Researcher: An arginine stands out at this site, projecting from a target helix toward acidic side chains on the binder. The target is a phage tail protein from Cytophagales, possibly just one domain of it, and the binder is a 79-residue minibinder.

Target sequence: MLEKVYQSKFAVINVDNSKFFASITWTENTTHLEDQVYRKEVLNWIEAMKKCQAKYVLDDARLFNMPIAPETQEWVAKVNSESGLESLERYAMLMPEDYISRLSASQNITEAAAQRVEEATVMVRQFDARDKAIIWLGVEVA

Starting binder: MSEREEREKERRRLKIRRAALTPMFFLRLHAIFMKNGVTGEEKSWDDLSDEAKEELREALENFDEMVDDVEEKLEELKN

Folding the sequences together gives this model.
């Protein structure tokens, strides 16, 4: 059963320990999110995933609007890699719908960057619909 | 911990780092669209102002550089 384990103005974290499932839902208040506060939210999210030994993760960023600096982008990738998320098998990220649709329908960025954007990893995938993400994760959650 | 186990853990760390870069890049692109008020059904790269296109080019360069760095490190861990 899903249990809310964290809530802030910017994010809600739910966990189902019996299914090794964790989810974060970012809120529209992230429009006003400053970098140092965002980094604290990320660390709280990482701790939640580690505590429940998450195998299947849903990161719902559909309402996420914070401008992310390149230094922050690199920092998030680094701390996720260094945090020893040993149990992680699948990480589904829900993207803002209009972004995903527009990238697939709009004009090209460079061919090299486009190829790198389209490369799927075994572990992490982007989705525009929650039900598609849940199917890929292979878990029965509400 | 053996050298093999340490190398396998480092390879996993780098793969996670690589995997995280793509969704962070998408969130950064989304912020560029929102900042520049590009809304509606036909949001695209062509709808961006010259300033927004410069921000996009920078974001692409940052992404490419971060991916190159990780992939180079992954290559160093082969065999």
């Amino acid at each position: 059963m899903l249990e809310k384990v964290y809530q802030s103005k910017f994010a809600v974290i739910n966990v189902d320990n019996s299914k090794f499932f964790a989810s974060i839902t970012w809120t529209e208040n992230t429009t006003h999110l400053e970098d140092q506060v965002y980094r604290k939210e990320v660390l709280n999210w990482i701790e939640a995933m580690k505590k429940c030994q998450a195998k299947y993760v849903l990161d719902d960023a559909r309402l996420f609007n914070m401008p992310i600096a390149p230094e922050t982008q690199e920092w998030v990738a680094k701390v996720n890699s260094e945090s020893g998320l040993e149990s992680l098998e699948r990480y589904a990220m829900l993207m803002p719908e209009d972004y995903i649709s527009r990238l697939s329908a709009s004009q090209n960025i460079t061919e090299a960057a486009a190829q790198r954007v389209e490369e799927a990893t075994v572990m992490v995938r982007q989705f525009d619909a929650r039900d598609k993400a849940i199917i890929w994760l292979g878990v029965e959650v509400a | 911990m053996s050298e093999r186990e340490e190398r396998e853990k480092e390879r996993r760390r780098l793969k996670i780092r690589r995997a995280a870069l793509t969704p962070m890049f998408f969130l950064r692109l989304h912020a560029i669209f929102m900042k520049n008020g590009v809304t509606g059904e036909e949001k695209s790269w062509d709808d961006l102002s010259d300033e927004a296109k410069e921000e996009l080019r920078e974001a692409l360069e940052n992404f490419d550089e971060m991916v190159d760095d990780v992939e180079e490190k992954l290559e160093e861990l082969k065999n």

Modeller: That arginine is the target's R116, which meets the binder's second helix. The binder's first helix lies across a largely hydrophobic surface that includes target F64, M93 and M95, and the connecting loop passes target R102. Every structure and every verdict on binding here is computed, not measured.

Researcher: The first trial is E42W, in the binder's loop. What happens?

Modeller: It is expected to make little difference, so the starting design remains the incumbent. E42 has no lasting contact with the target, while tryptophan leans on target R102. Aromatic rings often pair well with arginine, but this contact brings no evident benefit.

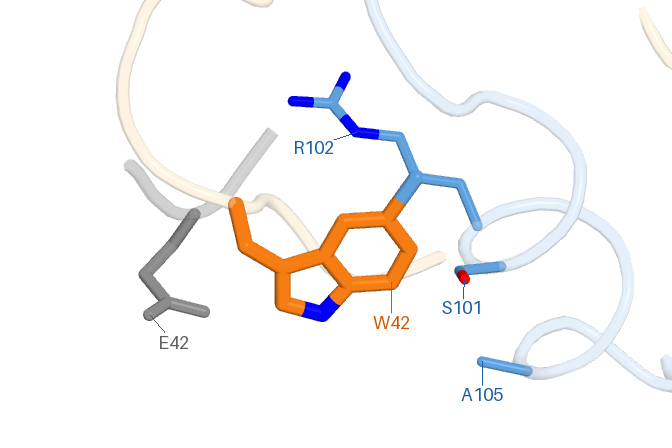
E42W near target S101, R102 and A105, with the old side chain gray, the new one orange and target residues blue. Throughout, dashed lines are the polar contacts of just the one model drawn; some don't hold up in repeat predictions, and the text doesn't count them.

Researcher: What about L27M in the first helix, together with K43W in the loop?

Modeller: The pair is expected to hurt badly and is dropped. Binder L27 nestles among target F64, I68, M93 and M95, and K43 lies against target R102, hydrogen-bonding to it through the backbone. The variant cannot be placed reliably on the target, so its contacts are unknown, and neither substitution can be blamed alone.

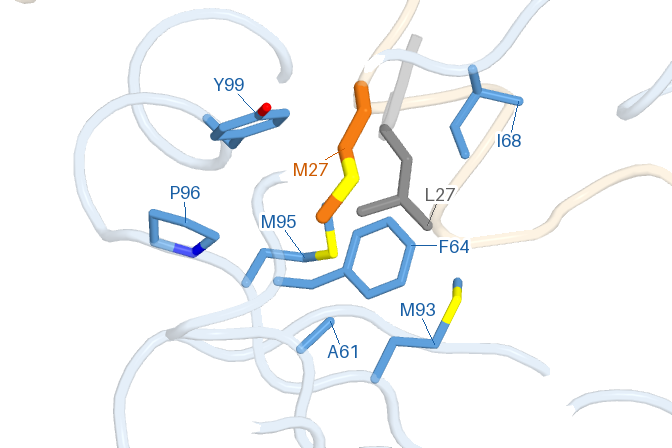
L27M with target A61, F64, I68, M93, M95, P96 and Y99.

Researcher: And R17V, in the first helix?

Modeller: Valine is expected to hurt, and arginine stays. R17 forms a salt bridge with target E74 and touches A77, whereas valine only meets target S81. A short, uncharged side chain probably serves this charged patch poorly.

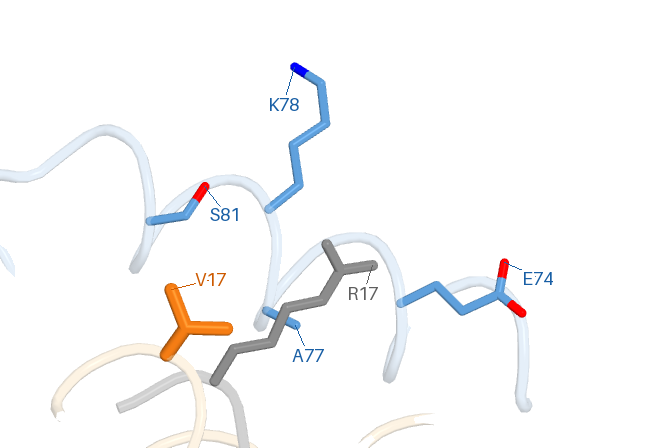
R17V with target E74, A77, K78 and S81.

Researcher: How does R13K fare, one turn earlier?

Modeller: This substitution is expected to help, and it enters the incumbent. Both side chains are positive and rest on target S81, so the local contact does not explain the gain. Elsewhere, the backbone of binder L21 gains a hydrogen bond to target Q73, while binder H30 loses one to target N65.

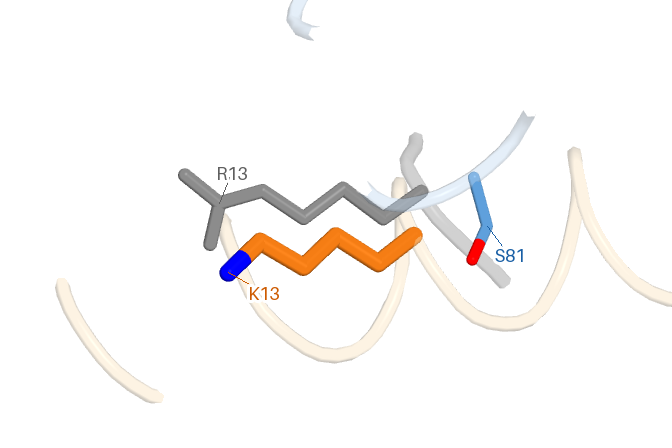
R13K beside target S81.

Researcher: Next is R28W, further along that helix.

Modeller: It is expected to hurt severely, so it is discarded. R28 lies against target I68 and P70 and hydrogen-bonds to the I68 backbone. Tryptophan touches P70 and Q73 but gives up I68, and the bond from binder L21 to Q73 disappears. The rigid ring probably cannot reach the backbone as a flexible arginine does.

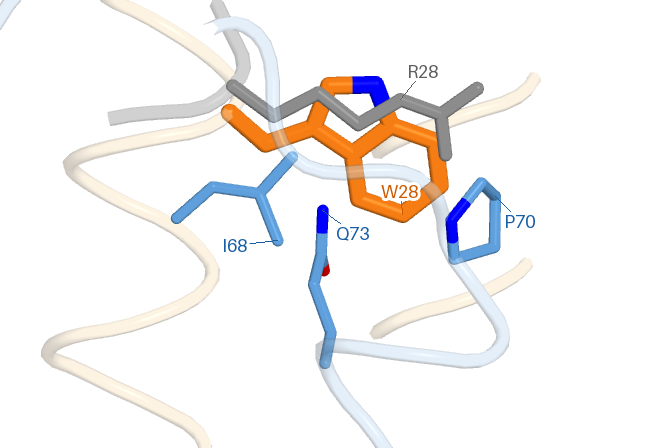
R28W with target I68, P70 and Q73.

Researcher: What does R17E do?

Modeller: The charge reversal is expected to help, and the incumbent now carries R13K and R17E. Glutamate keeps contact with target A77 and K78, and trades the salt bridge with E74 for one with K78. Given the valine result, I infer that this position suits a long side chain with a charged partner, K78 being the better choice.

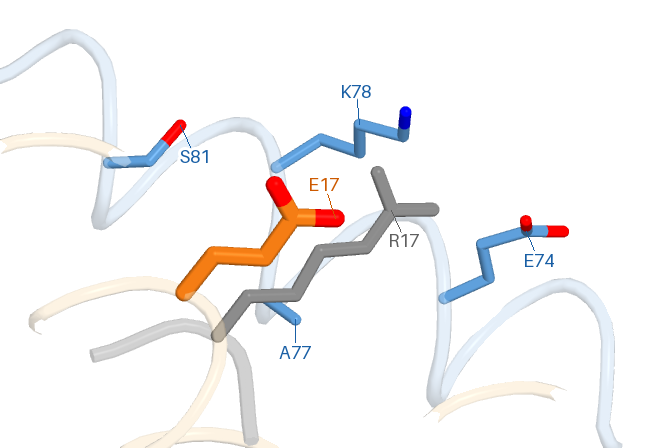
R17E with target E74, A77, K78 and S81.

Researcher: And R28W on this updated incumbent?

Modeller: Again it is expected to hurt greatly, and R28 is retained. Tryptophan meets target P70 and Q73, losing the I68 backbone bond, and binder L21 again lets go of Q73. The repeat suggests that the problem is independent of the charge at binder position 17.

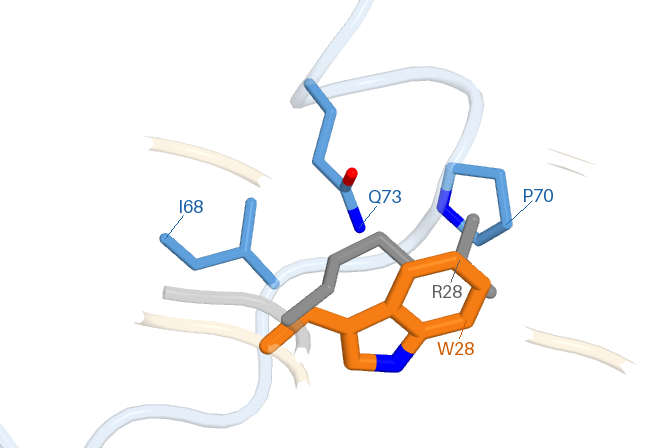
R28W beside target I68, P70 and Q73.

Researcher: What about M66W, in the second helix?

Modeller: That is expected to hurt, so methionine stays. Either side chain touches target P70, Q73 and E74, but with tryptophan present, binder R28 loses its hold on I68 and L21 its bond to Q73. The larger ring may crowd its neighbours out of position.

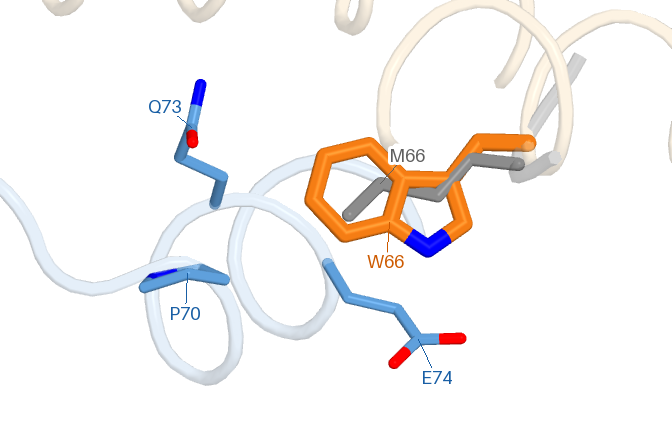
M66W with target P70, Q73 and E74.

Researcher: Then M34N, late in the first helix.

Modeller: No real change is expected, and the incumbent stands. Methionine only grazes target N65 and R102, while asparagine's amide hydrogen-bonds to N65. That gain may be offset nearby, where binder F33 loses contact with target S106 and binder V38 stops resting on R102.

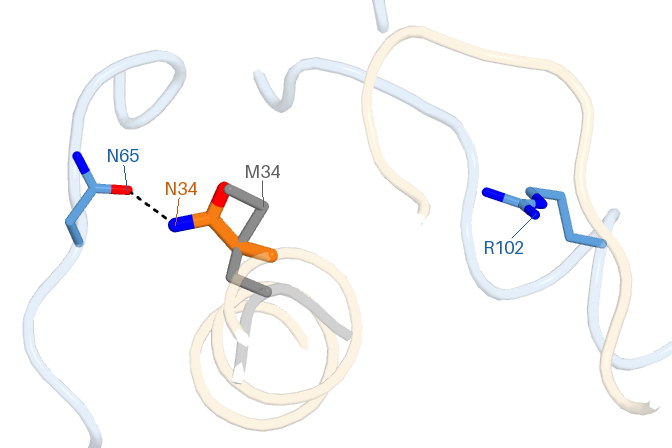
M34N with target N65 and R102.

Researcher: How about L56Y, in the second helix?

Modeller: Tyrosine is expected to hurt and is not kept. Leucine touches target I109, and tyrosine reaches L103 as well. However, binder A20 loses target N80, and binder P23 loses target Y91 and V124. The extra bulk may shift how the first helix sits.

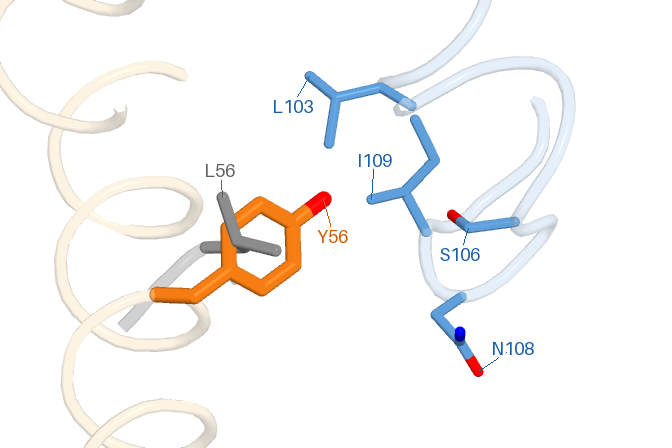
L56Y with target L103, S106, N108 and I109.

Researcher: What follows from F26A, midway along the first helix?

Modeller: It is expected to hurt, so F26 remains. The ring contacts target M93, M95, V117 and Q126, whereas alanine meets only I100. A methyl group probably leaves this mostly hydrophobic hollow underfilled.

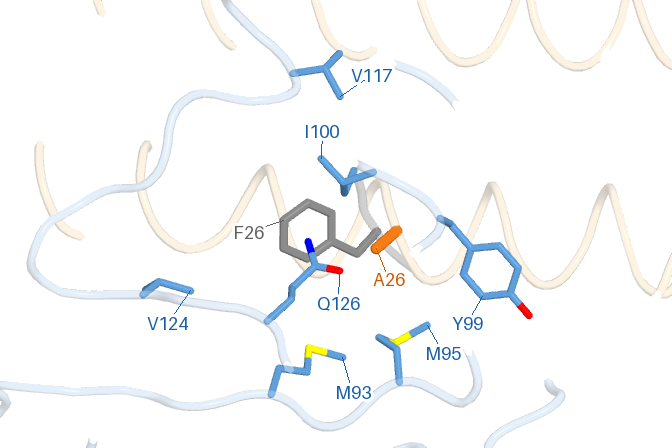
F26A with target M93, M95, Y99, I100, V117, V124 and Q126.

Researcher: And L60M, in the second helix?

Modeller: The expected effect is neutral, and leucine stays. L60 lies against target I109, A112 and A113, while methionine keeps only I109. A hydrophobic side chain of similar size seems adequate here.

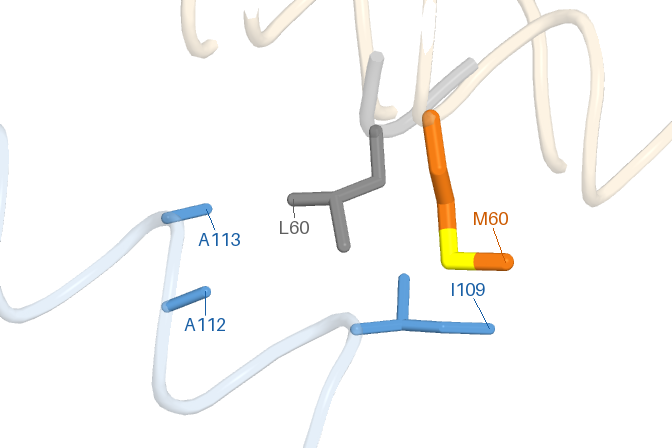
L60M with target I109, A112 and A113.

Researcher: What of L21M in the first helix, with T39V in the loop?

Modeller: Together they are expected to hurt a great deal, and neither is kept. L21 rests on target A77 and bonds to Q73 through its backbone, but methionine merely brushes both. Threonine at 39 skims target R102, and valine skims P96, E97 and Y99 too. The looser fit at 21 may matter, though this trial cannot separate the substitutions.

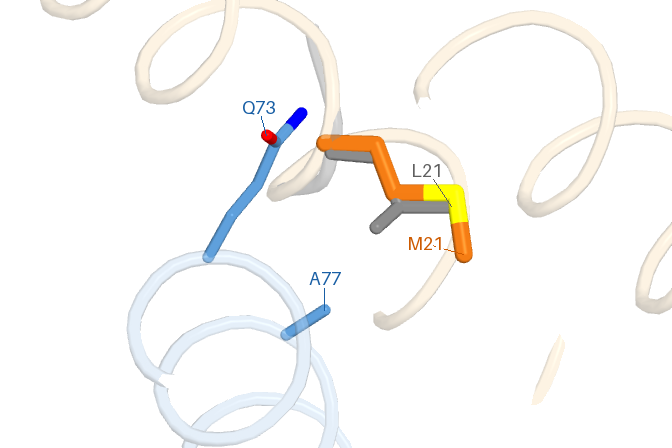
L21M with target Q73 and A77.

Researcher: Back in the first helix, what about L27F?

Modeller: Phenylalanine is expected to hurt, leaving L27 in place. Leucine fits against target F64, M93 and M95. The ring keeps F64 and M93 and reaches D59 and A61, but both it and binder F26 lose M95. It is probably too large for the pocket, and acidic D59 is a poor neighbour for it.

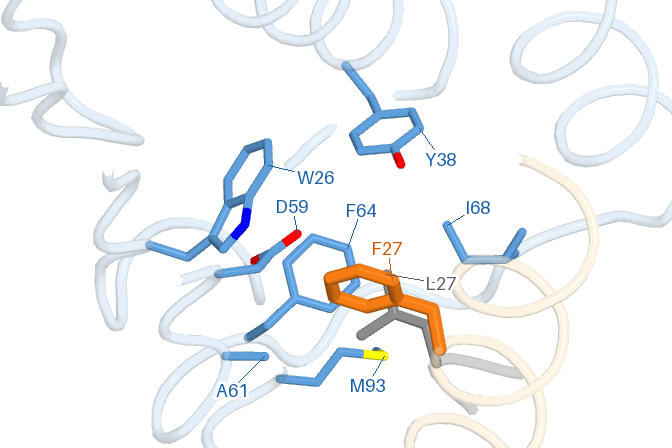
L27F with target W26, Y38, D59, A61, F64, I68 and M93.

Researcher: Now P23G with H30Q, both in the first helix.

Modeller: This combination is expected to help, and both join the incumbent. P23 contacts target Y91, M93 and V124, while glycine only brushes M93 and V124. Glutamine keeps histidine's contacts with target M95, P96 and Y99, and adds hydrogen bonds to Y99 and the backbone of A61 and F64. Its flexible amide may suit that polar rim, and removing proline may relax the helix, but neither can be credited alone.

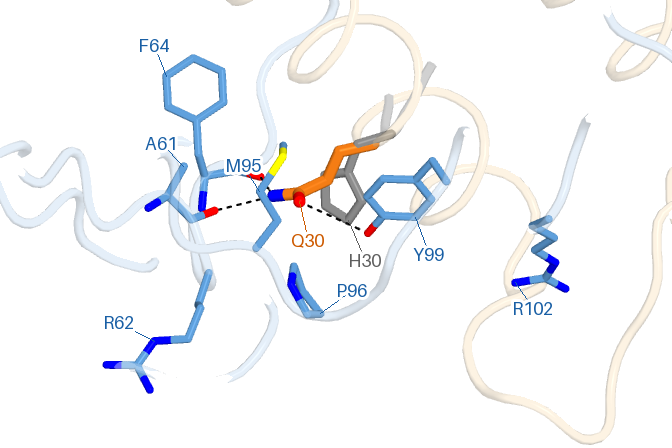
H30Q with target A61, R62, F64, M95, P96, Y99 and R102.

Researcher: What about S44E in the loop, with D64L in the second helix?

Modeller: They are expected to hurt, so both are dropped. S44 grazes target R102, and glutamate finds no stable partner. D64 forms a salt bridge with target R116 and hydrogen-bonds to T110 and the A113 backbone. Leucine still touches A113 and keeps the backbone bond to R116, but loses those side-chain polar links. That is a plausible cause, although D64L is not tested alone.

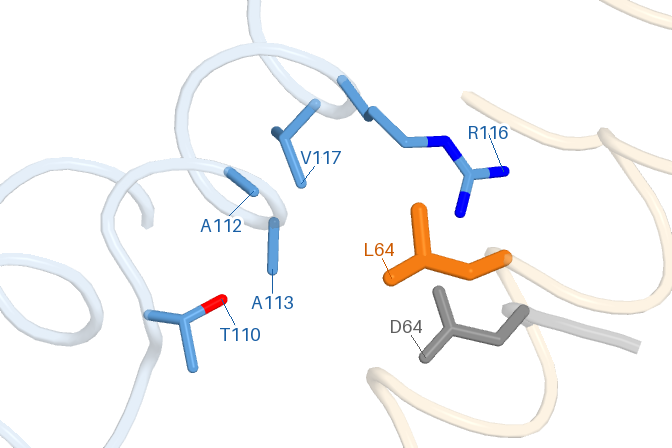
D64L with target T110, A112, A113, R116 and V117.

Researcher: And F63Y, next door?

Modeller: It is expected neither to help nor to hurt, and F63 is kept. Both rings lie against target A113, R116 and V117. The added hydroxyl seems to be tolerated without finding a partner.

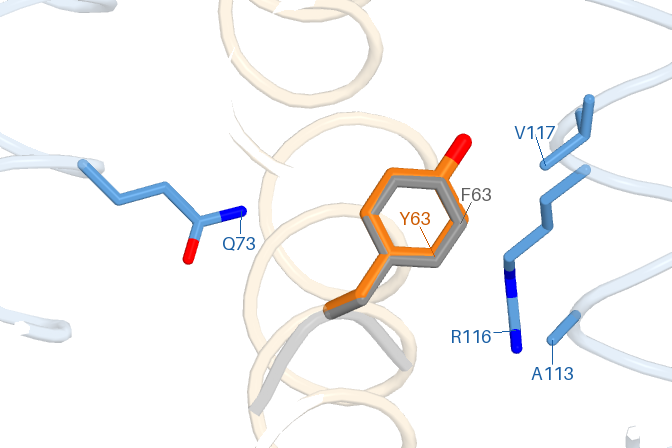
F63Y with target Q73, A113, R116 and V117.

Researcher: How does E71K do, further down the second helix?

Modeller: Lysine is expected to hurt, and the incumbent is unchanged. E71 forms a salt bridge with target R116 but also sits near the similarly charged E119. Lysine holds on to neither. The attraction to R116 apparently outweighs the repulsion from E119.

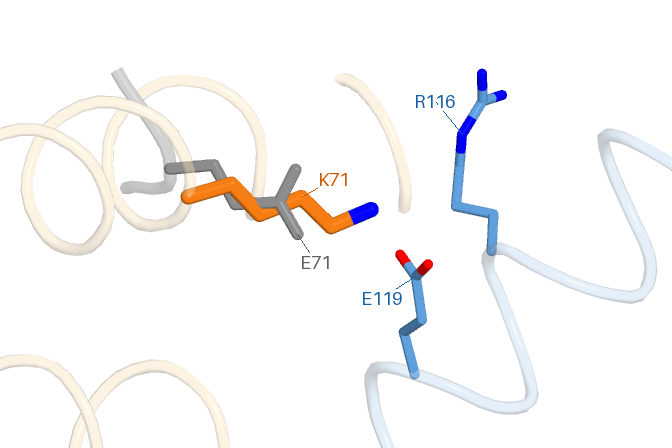
E71K with target R116 and E119.

Researcher: Which design is best overall?

Modeller: The one carrying R13K, R17E, P23G and H30Q. It is predicted to bind far better than the starting design, and its interface is modelled with confidence.

Final binder: MSEREEREKERRKLKIERAALTGMFFLRLQAIFMKNGVTGEEKSWDDLSDEAKEELREALENFDEMVDDVEEKLEELKN

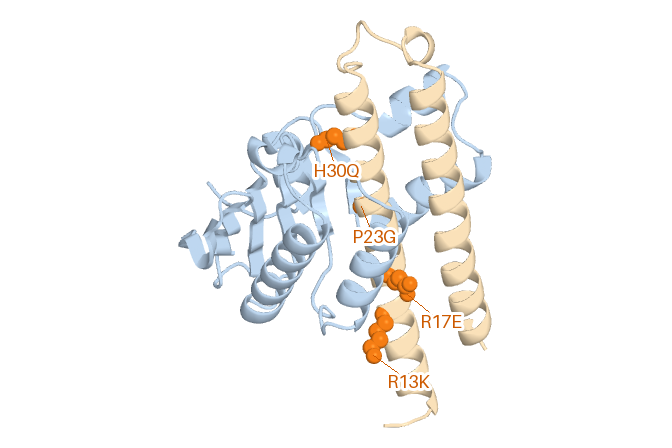
The final complex, with the target pale blue, the binder pale orange and side chains that differ from the start as orange spheres.

Researcher: So what does this target want from a binder?

Modeller: The predictions favor a closely fitted hydrophobic centre with polar partners around it. In the binder's first helix, that means a large ring at 26 against target M95 and V117, and leucine at 27 against F64 and M93. Arginine at 28 reaches the target's I68 backbone, glutamate at 17 pairs with K78, and lysine is preferred to arginine at 13. Glycine at 23 and glutamine at 30 are favored as a pair.

In the second helix, the predictions favor acidic side chains facing target R116, most clearly at 71 and probably at 64, with an aromatic ring at 63. Binder positions 34, 42 and 60 tolerate the alternatives tried. Avoid shrinking 26, putting valine at 17, reversing the charge at 71, or adding bulky rings at 27, 28, 56 or 66, where touching as much of the target, or more, still gives weaker predicted binding.